The target is the 8-oxo-dGTP pyrophosphatase MutT, of the NUDIX family.

Target sequence: MSNLDRSFWTGREVRVVDPTAIVQVGALCLRDGKDEKEVLLVKSSRGRWIVPKGWPMDGHTDAETAKIEAWEEAGLRKGKVSKAPIGGYVTEKRFDDGRVAPCHVSVYRIDVKQMTKTYPEAGLRKRKWVPLKKAIKKVDDVGLRAFLGALK

Starting nanobody binder, numbered sequentially along its chain: EVQLVESGGGVVQPGGSLRLSCAASGFTGPVIGMYWYRQAAGIERELIASILRTGTTNYADSVKGRFTISRDNSENTMYLQMNSLRAEDTGLYYCVKVYLDTSLGFRVKYVWGQGTLVTVSS

Every structure and outcome here is a computed prediction, and none comes from measurement.

## Mutant 1: T56E

What is the predicted effect of T56E on binding?

Negative. Thr56, in the binder's CDR2, only grazes the target's Ala122 and Leu124, and with glutamate the binder cannot be placed reliably. A charge may be unwelcome beside these nonpolar residues. The starting design remains the baseline, meaning the best design so far.

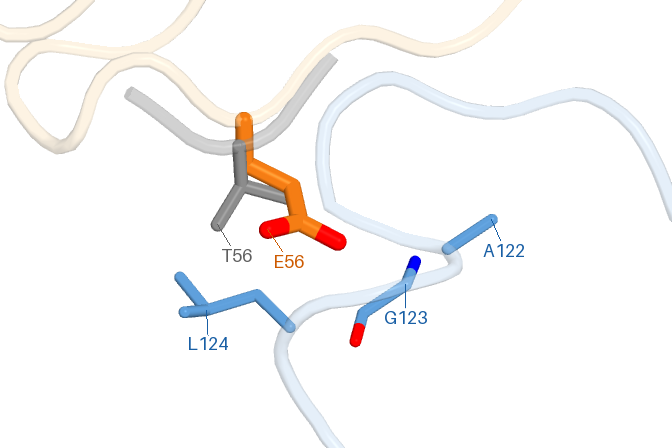
T56E beside target Ala122, Gly123 and Leu124, with the old side chain gray, the new one orange and target residues blue. These views use one predicted model apiece and draw its polar contacts as dashes; the description keeps to bonds found in a majority of the models.

## Mutant 2: F106L

Is F106L expected to strengthen or weaken the complex?

To weaken it. Phe106 in the binder's CDR3 rests against the target's Ile22, Trp55 and Phe95, a hydrophobic group well suited to an aromatic ring. Leucine is also hydrophobic, but this mutant yields no dependable model of the complex, so the cause of the decline is unclear. Phe106 stays.

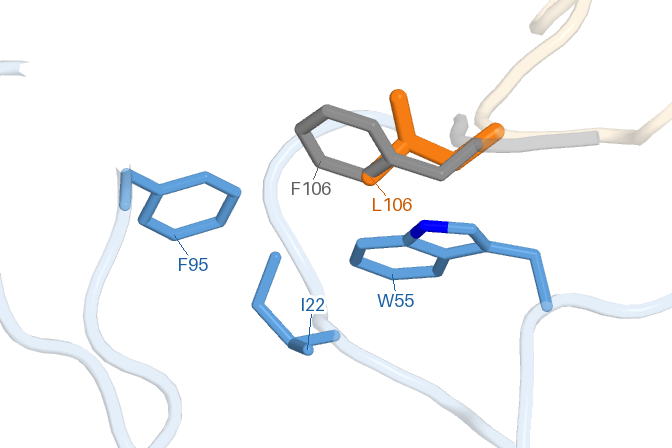
F106L with target Ile22, Trp55 and Phe95.

## Mutant 3: G29F+Y110R

Is the G29F+Y110R mutant expected to keep, gain or lose binding?

It is likely to gain binding, and it becomes the baseline. Binder position 29, in CDR1, has no lasting target contact before or after. In CDR3, Tyr110 lies against the target's Met57 and hydrogen-bonds to Glu72, whereas Arg110 only brushes Ile68 and Glu72. Elsewhere, binder Ser50 gains packing against target Pro120.

A positive charge near Glu72 may help, but the contacts do not readily explain the gain, and neither substitution can be credited alone.

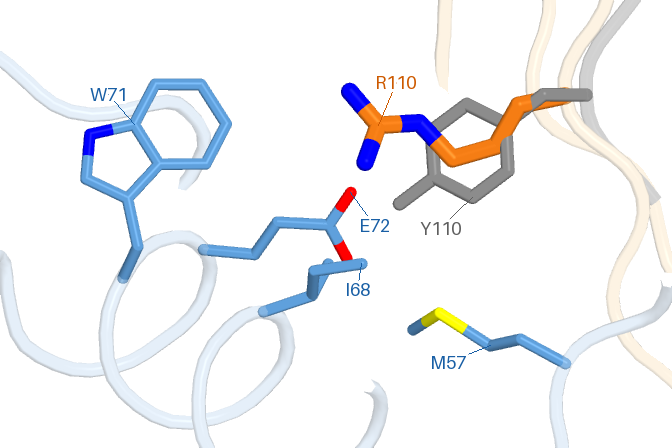
Y110R with target Met57, Ile68, Trp71 and Glu72.

## Mutant 4: L52Y+F106Y

If you try L52Y+F106Y, what outcome for binding do you anticipate?

A large predicted decline. In the baseline, Leu52 of CDR2 sits against the target's Glu121 and Leu124, while Phe106 meets its Trp55 and Phe95. With both tyrosines, no convincing binding arrangement emerges. Extra bulk at 52 or a hydroxyl among the rings at 106 could be responsible, and neither substitution is kept.

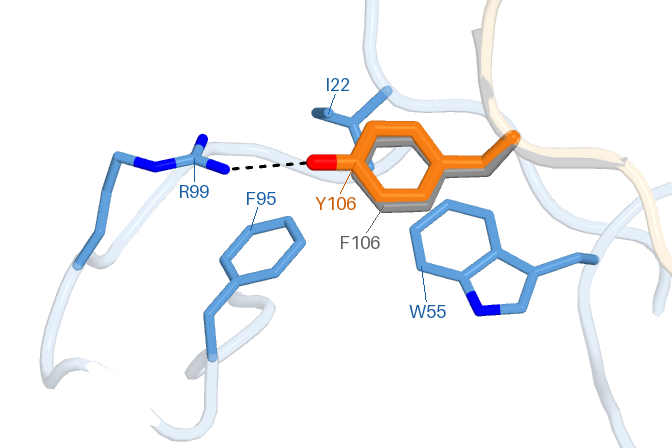
F106Y with target Ile22, Trp55, Phe95 and Arg99.

## Mutant 5: T56S+N58W

How should T56S+N58W rank against the baseline in predicted binding?

Far below it. In CDR2, Thr56 now leans on the target's Leu124, and Asn58 hydrogen-bonds to the backbone of target Tyr119 while touching Ala122. The mutant's position on the target is uncertain. Tryptophan plausibly crowds a loop that a small amide fits, although the loss of threonine's methyl group may also matter. The baseline stands.

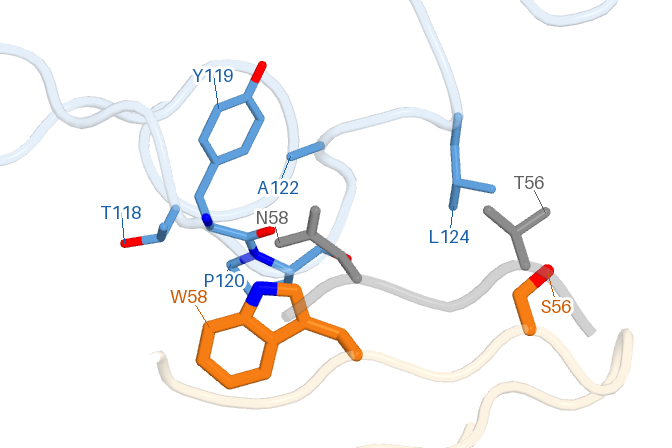
T56S+N58W with target Thr118, Tyr119, Pro120, Ala122 and Leu124.

## Mutant 6: L52T+L100Y

Is the effect of L52T+L100Y on modelled affinity enhancing, neutral or detrimental?

Detrimental. The shorter Thr52 gives up leucine's packing against target Glu121 and Leu124, and only skims Pro120 and Leu124. In CDR3, Tyr100 contacts target Trp55 as Leu100 does. A salt bridge from binder Arg107 to target Asp58 also disappears. Thinner packing at 52 is a reasonable explanation, though the pair does not isolate it. Both leucines remain.

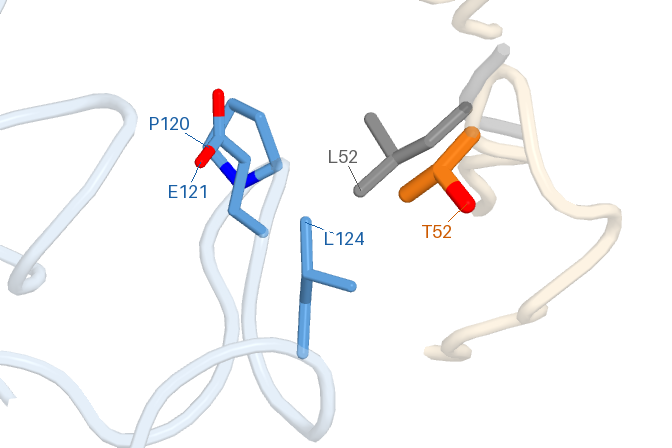
L52T with target Pro120, Glu121 and Leu124.

## Mutant 7: F106S

What is the computed effect of F106S on binding?

Neutral. Ser106 retains contact with the target's Trp55 but loses Phe95. This suggests that the aromatic ring is dispensable in this baseline, so its loss is a doubtful explanation for the earlier F106L result. With no gain, the baseline keeps phenylalanine.

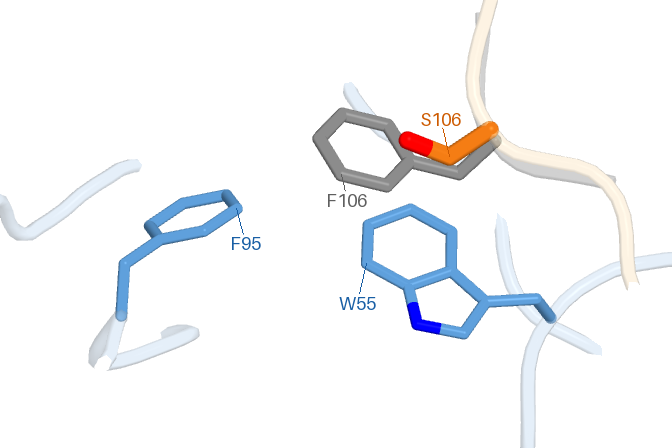
F106S with target Trp55 and Phe95.

## Mutant 8: K109E

Does K109E strengthen or weaken the modelled complex?

It weakens it greatly. Lys109 in CDR3 lies against the target's Asp58, and the glutamate mutant has no trustworthy placement. Reversing the charge would put two carboxylates close together, so repulsion is the likely cause. Lysine is retained.

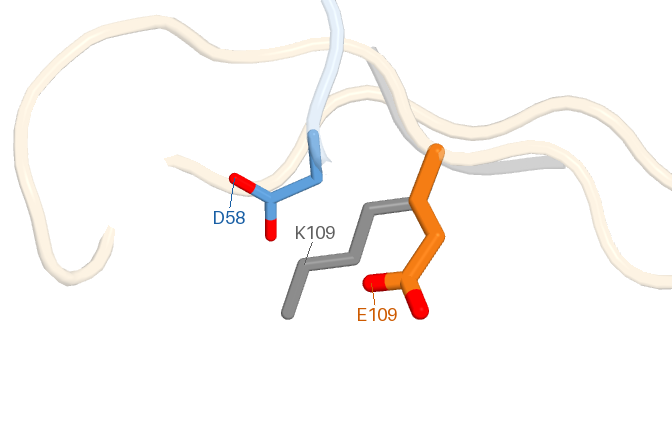
K109E with target Asp58.

## Mutant 9: Y59T

Would you expect the Y59T mutant to keep, gain or lose binding?

It is predicted to keep it. Tyr59 in CDR2 makes only glancing contact with the target's Thr118, and threonine does the same. A side chain so loosely engaged probably contributes little in either form. The baseline is unchanged.

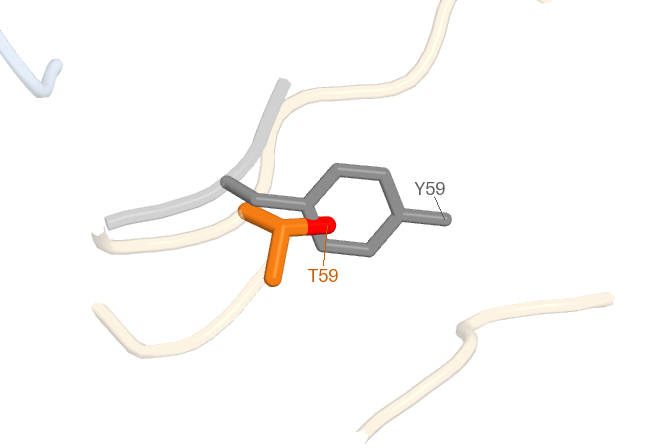
Y59T, with no target residue near enough to be drawn.

## Mutant 10: F106V+R110M

What would you anticipate for binding on trying F106V+R110M?

A steep predicted decline. Baseline Phe106 contacts target Trp55 and Phe95, and Arg110 lightly touches target Ile68 and Glu72. The mutant gives no reliable complex to compare. Because serine is tolerated at 106, suspicion falls on removing the charged, hydrogen-bonding group near Glu72, but valine could share the blame. Both substitutions are dropped.

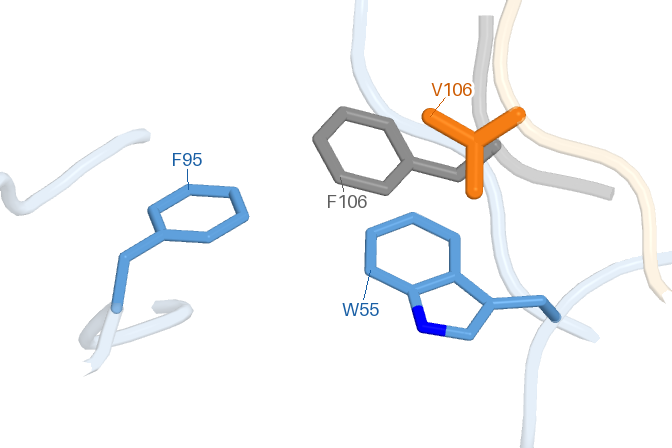
F106V with target Trp55 and Phe95.

## Mutant 11: R53S

Where should R53S rank against the baseline in computed binding?

Below it. Arg53 in CDR2 forms a salt bridge with the target's Asp96, while the short, uncharged serine holds no consistent target contact. Losing that charge pair probably accounts for the decline in this baseline, and arginine stays.

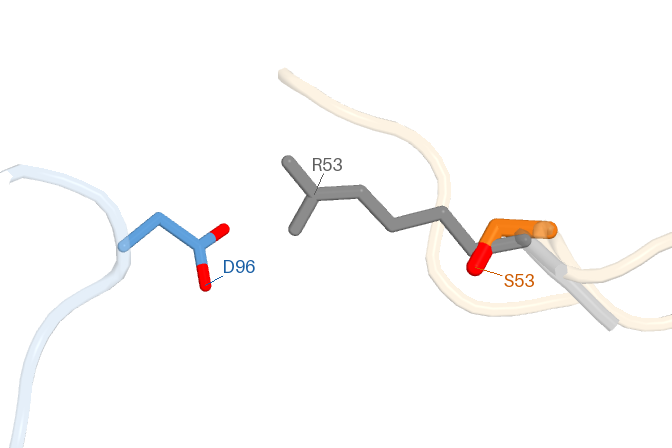
R53S with target Asp96.

## Mutant 12: V108K

How would you classify the effect of V108K on predicted affinity: enhancing, neutral or detrimental?

Enhancing. Val108 in CDR3 nestles against target Trp55 and Met57, and its backbone hydrogen-bonds to the backbones of Pro56 and Asp58. Lysine gives up Trp55, preserves the rest and adds salt bridges to Glu69 and Glu72 on a target helix. Its long, positively charged side chain appears to exploit an acidic patch that valine cannot.

Elsewhere, binder Tyr35 gains packing with target Glu72, binder Arg107 with target Pro56, and binder Lys109 forms a salt bridge to target Asp58. V108K joins the baseline.

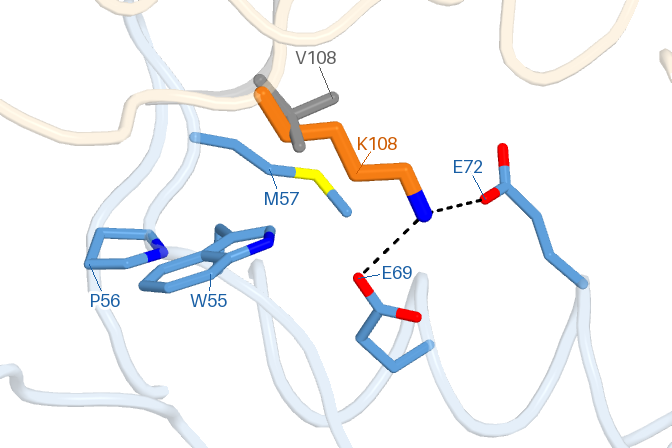
V108K with target Trp55, Pro56, Met57, Glu69 and Glu72.

## Mutant 13: Y59L+F106V

What, is the expected effect of Y59L+F106V on binding?

Neutral. Leu59 grazes target Thr118 just as tyrosine does, and Val106 keeps target Trp55 while letting go of Phe95. This echoes Y59T and F106S. It also points toward R110M as the trouble in mutant 10, although the baseline has since changed. Neither substitution is carried forward.

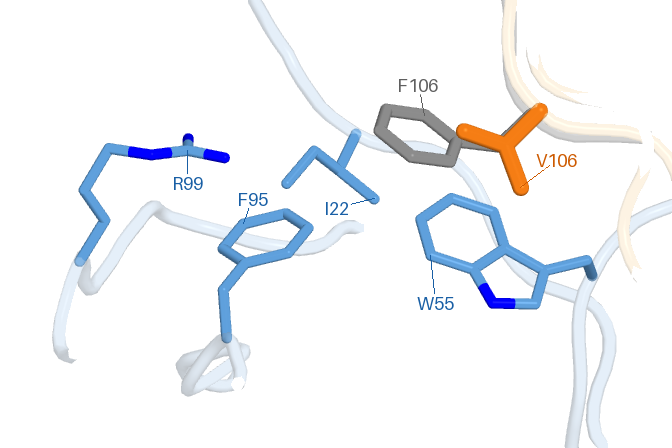
F106V with target Ile22, Trp55, Phe95 and Arg99.

## Mutant 14: N58Y+K108F

Is N58Y+K108F predicted to strengthen or weaken the complex?

To weaken it severely. Asn58 here hydrogen-bonds to the target backbone at Pro120 and Ala122, and Lys108 pairs with target Glu69 and Glu72. With the two aromatic replacements, the model cannot settle on a binding position. Phenylalanine cannot form those salt bridges, and tyrosine may be too large for asparagine's place, but their shares of the loss are unknown. The baseline holds.

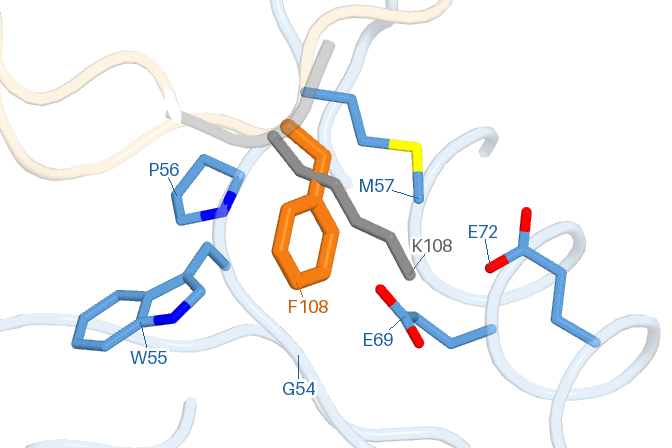
K108F with target Gly54, Trp55, Pro56, Met57, Glu69 and Glu72.

## Mutant 15: R110H

Should the R110H mutant be expected to keep, gain or lose binding?

It is expected to gain binding. In the current baseline, Arg110 rests on target Ile68 and forms a salt bridge with Glu72. His110 instead packs against Met57 and Glu72 and hydrogen-bonds to Glu72, much like the original tyrosine. With binder Lys108 already supplying a positive charge there, a compact polar ring may be more useful than another long cation. R110H is carried forward.

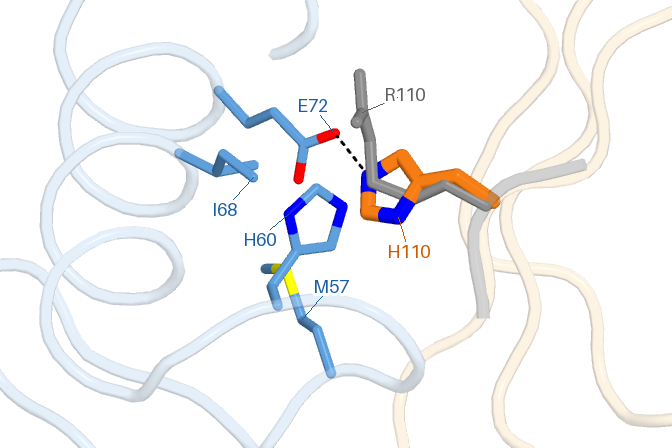
R110H with target Met57, His60, Ile68 and Glu72.

## Mutant 16: R53S+K108A

If you make R53S+K108A, what do you anticipate for binding?

A predicted decline. Binder Arg53 has no persistent target contact in this baseline, and neither does serine. Ala108 keeps the backbone hydrogen bond to target Pro56 and makes one to Asp58, but loses Met57 and the salt bridges to Glu69 and Glu72. Those losses offer the clearest explanation, though R53S is unfavorable by itself in mutant 11 and may contribute. Neither substitution is adopted.

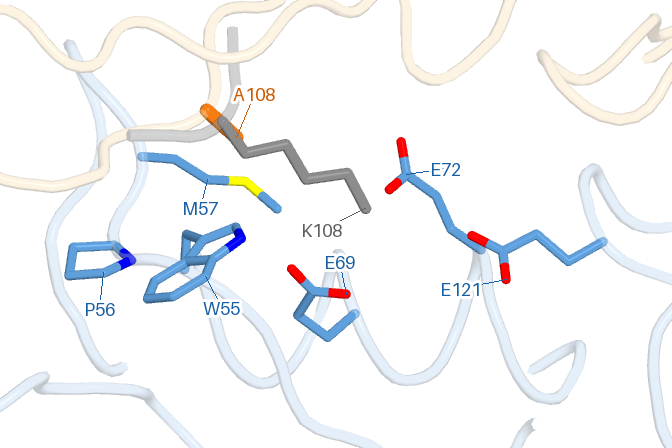
K108A with target Trp55, Pro56, Met57, Glu69, Glu72 and Glu121.

## What the predictions favor

The best design overall carries G29F+V108K+Y110H relative to the start. Its predicted binding is far better, and its interface is modelled with confidence.

Final sequence: EVQLVESGGGVVQPGGSLRLSCAASGFTFPVIGMYWYRQAAGIERELIASILRTGTTNYADSVKGRFTISRDNSENTMYLQMNSLRAEDTGLYYCVKVYLDTSLGFRKKHVWGQGTLVTVSS

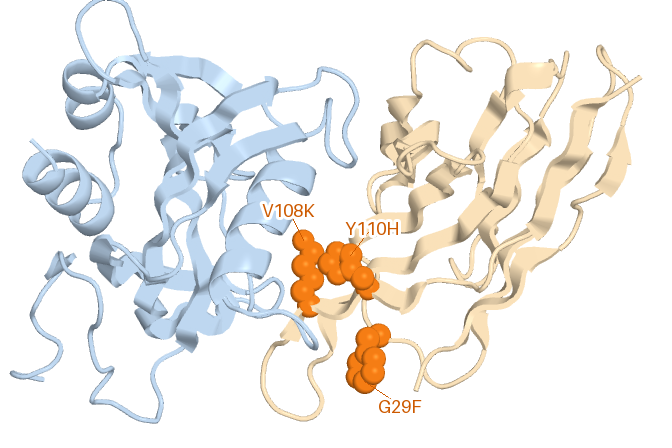
The whole final complex, with the target pale blue, the binder pale orange and side chains that differ from the start as orange spheres.

The predictions favor a CDR3 that complements the target's acidic residues: lysine at 108 for Glu69 and Glu72, and positive side chains at 107 and 109 for Asp58. Alongside Lys108, they prefer histidine at 110, which both covers target Met57 and hydrogen-bonds to Glu72. Binder Leu100 and Phe106 meet target Trp55. Position 106 can accept serine or valine, yet fares worse with leucine in the starting design.

Along the target's loop from Thr118 to Leu124, the favored binder offers leucines at 47 and 52 for packing, and small polar Ser50 and Asn58 for hydrogen bonds to the backbone. Binder Tyr35 and Tyr37 hydrogen-bond to target Glu72 and Trp71, respectively. The roles of binder positions 35, 37, 47, 50 and 107 rest on modelled contacts alone. Position 59 seems tolerant, and the contribution of Phe29 is unresolved.

The predictions argue against glutamate at binder positions 56 and 109 and serine at 53. Less certainly, because the evidence comes from paired substitutions, they also discourage bulky aromatics at 58, threonine or tyrosine at 52, methionine at 110, and trading Lys108 for a nonpolar residue.